Mutations in a helical minibinder against the QdtA cupin domain

A tryptophan, set in a loop between a proline and a glycine, is the most distinctive residue of the site considered here. The target is a sugar 3,4-ketoisomerase QdtA cupin domain-containing protein from Rhodospirillales, and the binder has 87 residues. All structures and effects come from computational prediction, and none is confirmed by experiment.

Target sequence: MSGPALITLPEFRDERGALAFAETPGHFPFEVRRVFFMYELPEGGHRGGHAHRTCHQGILCLHGSLDLSVISPWGRASFTLDSPRLALHLPPLSWVDITVRRPDSVCLVLASHAYDPADYVNDRGEFDALIA

Starting binder sequence: NELTPEARELFREVFLLAKKIARIAKKKGIPKQEVQQIYFAIGDAVVEKNPSLEPIARRQFRRMFDKLEENGGSLELSDEDIEEILQ

Predicted starting complex, target first:
């Protein structure tokens, strides 16, 4: 059972800018079945407030900055995503709360499963019981 | 679940290692996030080599991370912190 992991993605940079990439299952221990992103996020906004029973996620901040608070079977940990080449792997049973730290932030999520509302744990008491 | 003497000694050594890692990381300017990742990797390695200890390892590491949060989010453990975690 793995905990949350911060991953630095490879980057090529020259006078035209930068290209970063992720390959799955290489950079993440799962194959991607769903990609979604949130954009025009206001500073001070909150996202998350749930965990997944079986889904893996890779979270990236493509613009701006995000603070993430994660609770998992290993305990509490905090992360900052403030570069497009940084990613956070959230294994199943990772409760995440995201705070937007800069205006117009963009949060990209790579997920191992298609949308399934039954896979969400939205009640913190239920989550605490699952990881006890 | 009370720790057996063997498990208690194992986790004492694990947390003493974590303490050494945090001290070195601070001197080298290694970001806190990378140290957290190392701590998770240590937990995974303990379970890989001792699968029957997974529930205990999770509890001990959870206690460690909770103690670190109580200490203001620092990743440094004192000897007193370690003994409290092992209770």
């Amino acid at each position: 059972m793995s905990g949350p992991a911060l991953i630095t993605l490879p980057e090529f940079r020259d006078e035209r800018g930068a290209l970063a990439f992720a390959e799955t299952p290489g950079h993440f221990p799962f194959e991607v079945r769903r990609v979604f992103f949130m954009y025009e996020l206001p500073e001070g906004g909150h996202r998350g407030g749930h965990a997944h029973r079986t889904c893996h996620q890779g979270i990236l901040c493509l613009h701006g900055s995000l603070d993430l608070s994660v609770i998992s079977p290993w305990g509490r940990a905090s992360f900052t995503l403030d570069s497009p080449r940084l990613a956070l792997h959230l294994p199943p049973l990772s409760w995440v709360d995201i705070t937007v730290r800069r205006p117009d932030s963009v949060c990209l999520v790579l997920a191992s499963h298609a949308y399934d509302p039954a896979d969400y744990v939205n009640d913190r008491g239920e989550f605490d019981a699952l990881i006890a | 679940n009370e720790l057996t003497p063997e498990a208690r000694e194992l986790f004492r050594e694990v947390f003493l290692l974590a303490k050494k890692i945090a001290r070195i990381a601070k001197k080298k300017g290694i970001p806190k996030q990378e140290v957290q990742q190392i701590y998770f990797a240590i937990g995974d390695a303990v379970v890989e080599k001792n699968p029957s200890l997974e529930p205990i390892a999770r509890r001990q590491f959870r206690r460690m991370f909770d103690k670190l949060e109580e200490n203001g989010g620092s990743l440094e453990l004192s000897d007193e912190d370690i003994e409290e975690i092992l209770q």

The starting design cannot be placed reliably on the target. Each variant is made from the best design so far and compared with it, and all mutations are in the binder.

The first variant combines Q36H in helix 2 with R62K in helix 3 and is disfavored by the calculation. The binding mode stays uncertain, so no contact explains the result, and the two effects cannot be separated.

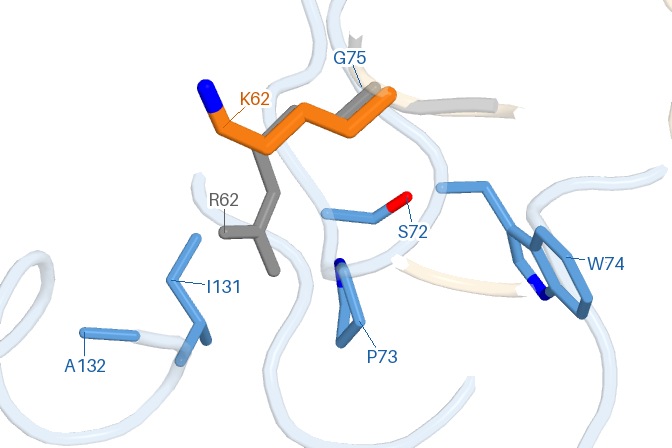
R62K near target Pro73, Gly75 and Ile131, with the old side chain in gray, the new one in orange and target residues in blue. Only one of the repeated predictions is pictured each time, with dashes for its possible hydrogen bonds; a bond that most other predictions lack is treated as absent in the text.

R62M alone is also disfavored. Methionine removes the charge and hydrogen-bond donors of arginine, but without a reliable placement their role is unclear.

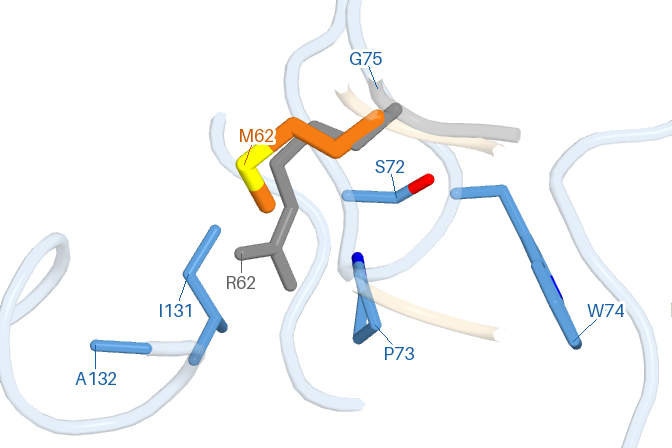
R62M with target Pro73, Gly75 and Ile131.

With F65Y in helix 3, the binder is predicted to bind more weakly. The mutation adds a hydroxyl to the ring, and the complex remains too uncertain to show why this is costly.

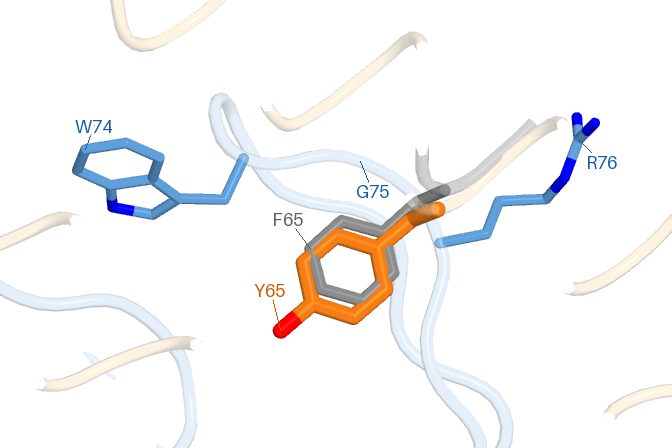
F65Y with target Trp74, Gly75 and Arg76.

Q33Y in helix 2, paired with A57L in helix 3, is disfavored. Both side chains grow, no dependable binding mode emerges, and either could be responsible.

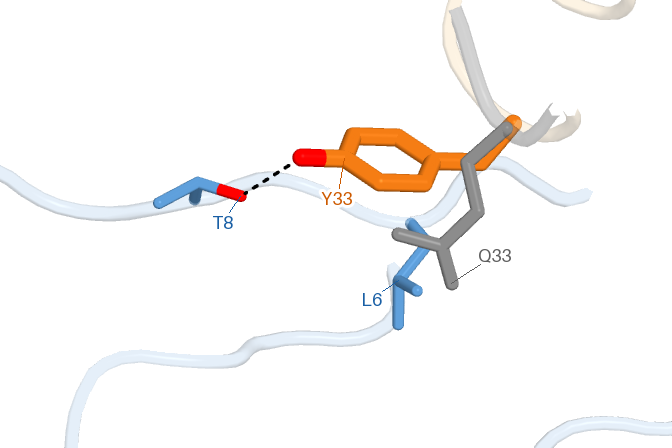
Q33Y with target Leu6 and Thr8, the old binder laid onto the new pose.

V47I in helix 2 is predicted to bind more weakly. It adds just one carbon, and the unsettled placement offers no explanation. The starting design remains the best so far.

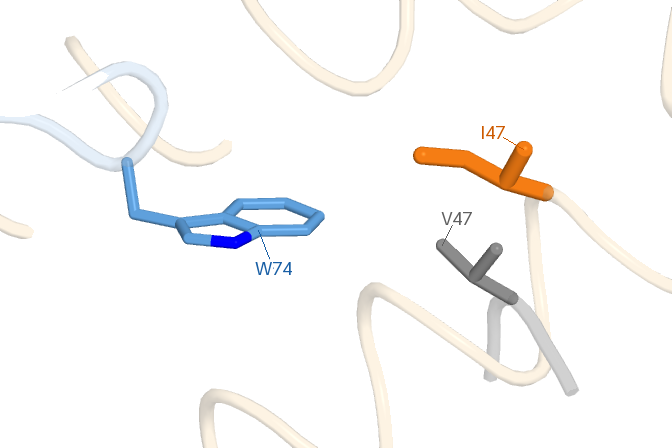
V47I with target Trp74.

R58H in helix 3 is strongly favored by the calculation and is carried forward. The binder now takes a defined position, with His58 against target Pro73 and Trp74. A compact, flat ring plausibly fits these two cyclic side chains better than a long, flexible arginine does.

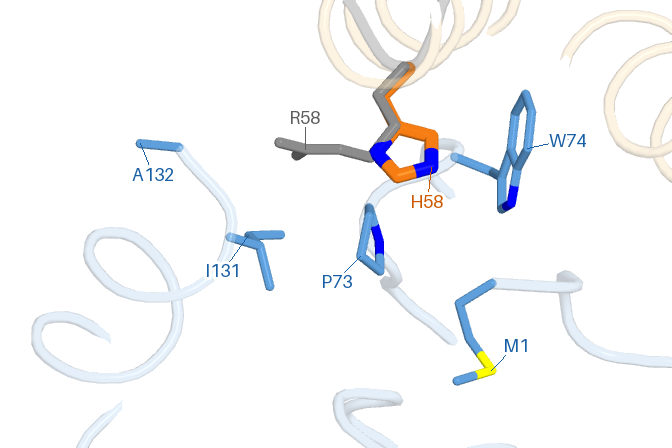
R58H with target Pro73 and Trp74.

E54W, also in helix 3, is predicted to bind far more weakly. Binder Glu54 forms a hydrogen bond to the backbone of target Met1, whereas with tryptophan the whole placement becomes uncertain again. The lost bond or the bulk of the indole could be the cause.

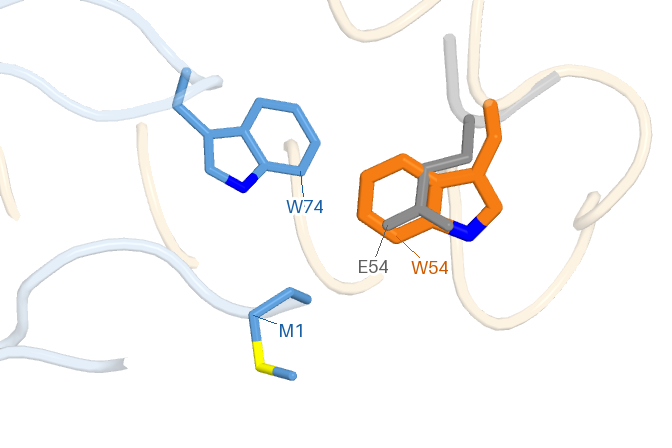
E54W with target Met1 and Trp74, the variant laid onto the earlier design's pose.

The calculation favors E34Y in helix 2, and it joins the best design so far. Glutamate makes no consistent contact here, while tyrosine lies against target Leu6, and binder Gln33 gains contact with target Phe79. This nonpolar packing appears to outweigh the loss of a hydrogen bond from binder Asp44 to target Ser2 and a salt bridge from binder Asp66 to target Arg76.

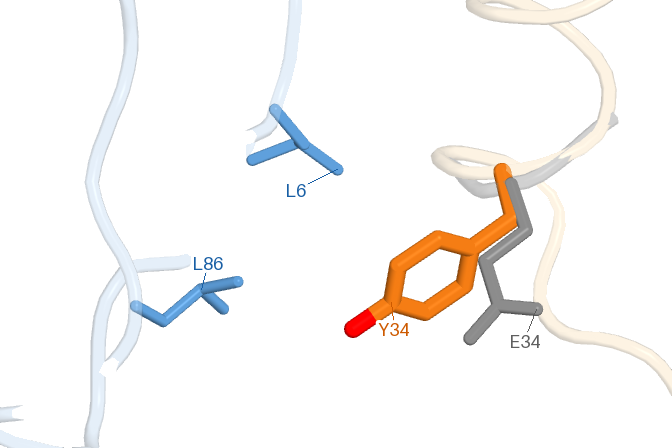
E34Y with target Leu6 and Leu86.

Next door, Q33R is strongly disfavored. Gln33 touches target Leu6 and Phe79 and hydrogen-bonds to the backbone of Thr80, but arginine keeps only Leu6. Binder Tyr34 and Gln37 also lose contact with Leu6, although binder Gln36 reaches Phe79 and the Asp44 hydrogen bond returns. The longer, charged side chain probably unsettles this part of helix 2.

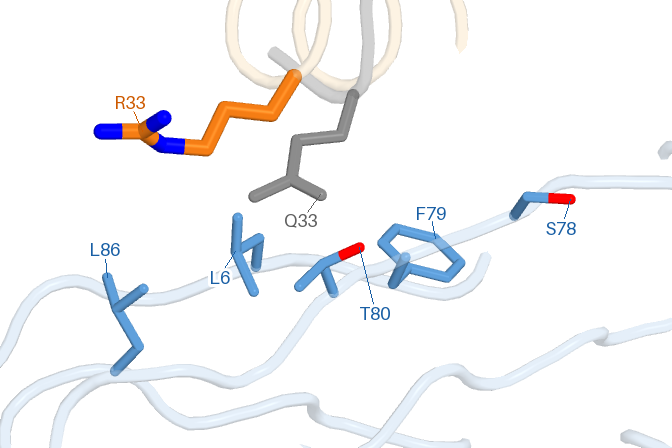
Q33R with target Leu6, Phe79 and Thr80.

I24E in helix 1 leaves predicted binding essentially unchanged and is not kept. Neither side chain engages the target consistently. Elsewhere, binder Gln37 meets target Ala5 and the Asp66 salt bridge reappears, without net benefit.

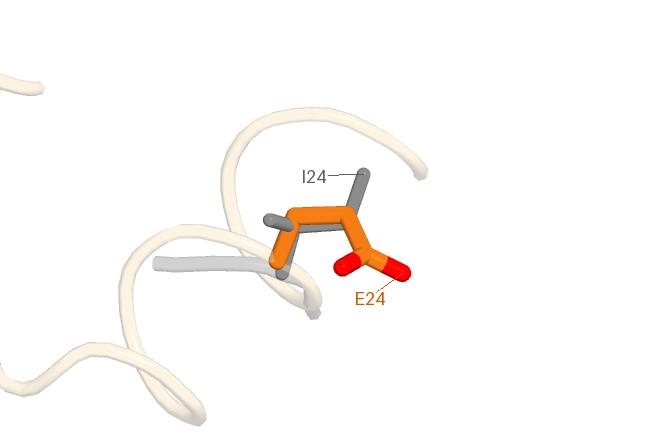
I24E, with no target residue close enough to be drawn.

F65T is predicted to bind more tightly and is retained. Phenylalanine only grazes target Trp74, Gly75 and Arg76, whereas threonine sits against Gly75 and Arg76 and hydrogen-bonds to the Arg76 backbone. The Asp44 hydrogen bond and Asp66 salt bridge are restored, while binder Phe40 loses contact with target Gly3. Together with the earlier tyrosine result, this suggests that a small polar side chain suits this stretch of backbone better than a large ring.

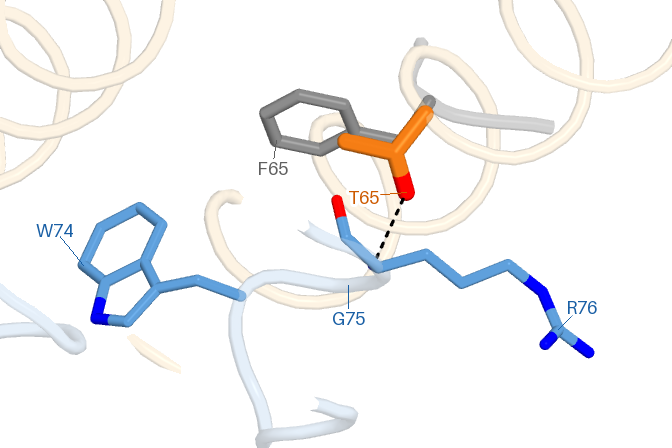
F65T with target Trp74, Gly75 and Arg76.

Y34W with D44N, both in helix 2, makes no appreciable difference to the calculation, and neither is kept. Binder Trp34 reaches target Leu86 as well as Leu6, while Asn44 still touches target Ser2 but loses the hydrogen bond. A gain and a loss may cancel, or both mutations may be neutral.

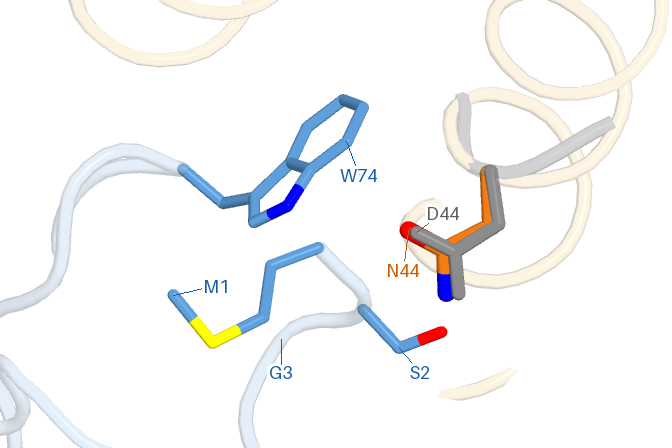
D44N with target Met1, Ser2, Gly3 and Trp74.

E54K is neutral in the calculation, so glutamate stays. Lysine reverses the charge and trades the backbone hydrogen bond for a glancing contact with target Met1. That bond therefore seems dispensable, which makes bulk the likelier reason for the earlier tryptophan result.

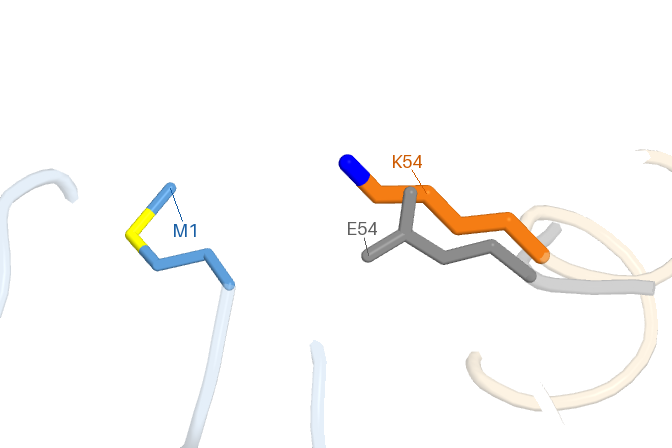
E54K with target Met1.

S74N, in a binder loop, has no clear predicted effect and is not adopted. Both residues are small and polar, and neither makes lasting contact with the target.

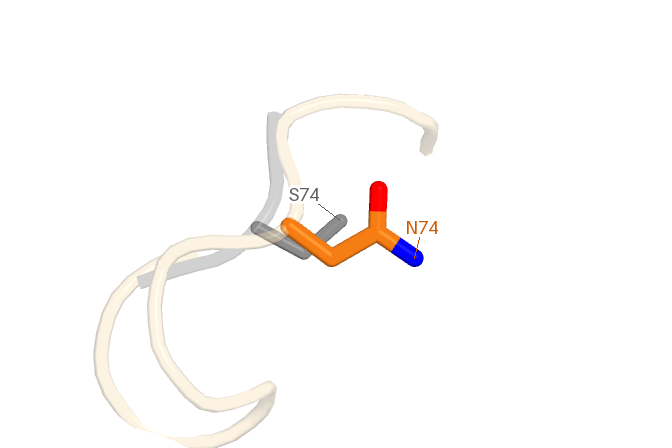
S74N, with no target residue near enough to be shown.

The variant combining Y39F and A41N in helix 2 is favored, and both mutations are carried forward. One removes a hydroxyl and the other adds an amide, yet neither position has a consistent target contact before or after. The contacts do not explain the gain, and it cannot be assigned to either mutation alone.

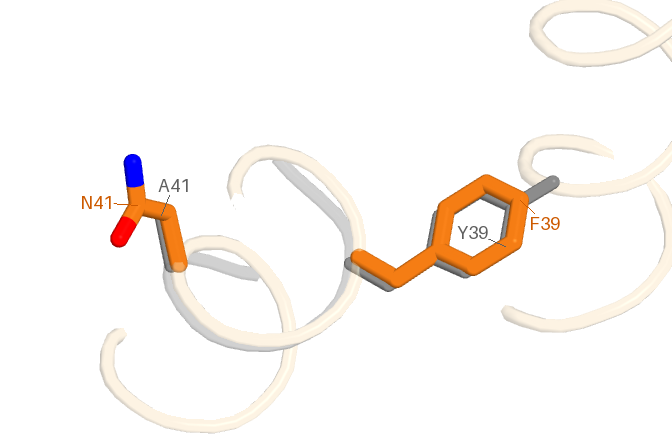
Y39F and A41N, with no target residue close enough to be drawn.

F61L in helix 3 is predicted to bind more weakly, so phenylalanine stays. Both side chains contact target Trp74, but the aromatic ring probably offers the indole a broader, flatter partner than leucine can.

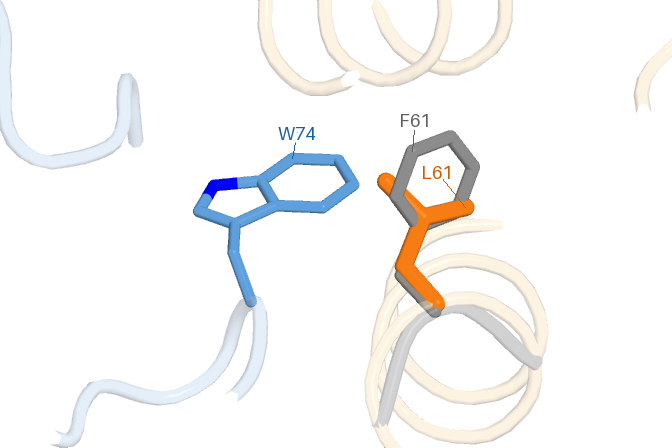
F61L with target Trp74.

The best design overall carries E34Y, Y39F, A41N, R58H and F65T. It is strongly favored over the start, and its interface is predicted with confidence.

Final binder sequence: NELTPEARELFREVFLLAKKIARIAKKKGIPKQYVQQIFFNIGDAVVEKNPSLEPIAHRQFRRMTDKLEENGGSLELSDEDIEEILQ

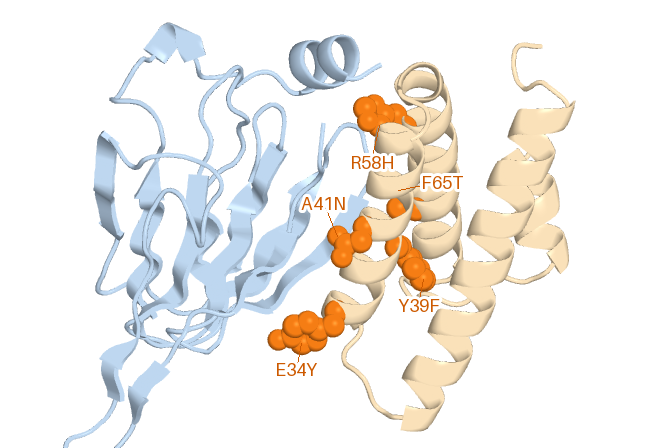
The final complex, with the target in pale blue, the binder in pale orange and side chains that differ from the start as orange spheres.

The predictions favor a binder that surrounds target Trp74 with rings and nonpolar side chains, here Phe40, Val47, Ala57, His58 and Phe61. Histidine at 58 and an aromatic ring at 61 have the most direct support. Along the same target loop and the strand that follows, they favor polar groups able to reach the backbone. Binder Arg62 hydrogen-bonds to the backbone of Pro73 and of the more distant Ile131, and the small Thr65 to that of Arg76. Binder Asp66 pairs with the Arg76 side chain, although this salt bridge comes and goes.

On the target's strands, the modelled interface relies on an aromatic residue at binder position 34 against Leu6 and on neutral amides nearby. Binder Gln33, Gln36 and Gln37 hydrogen-bond to the backbone of Thr80, Ser78 and Leu6, respectively. The calculation argues against arginine at 33 or 58, tryptophan at 54, leucine at 61 and large rings at 65. Methionine at 62 and isoleucine at 47 are also disfavored, though only in a binder whose placement is uncertain.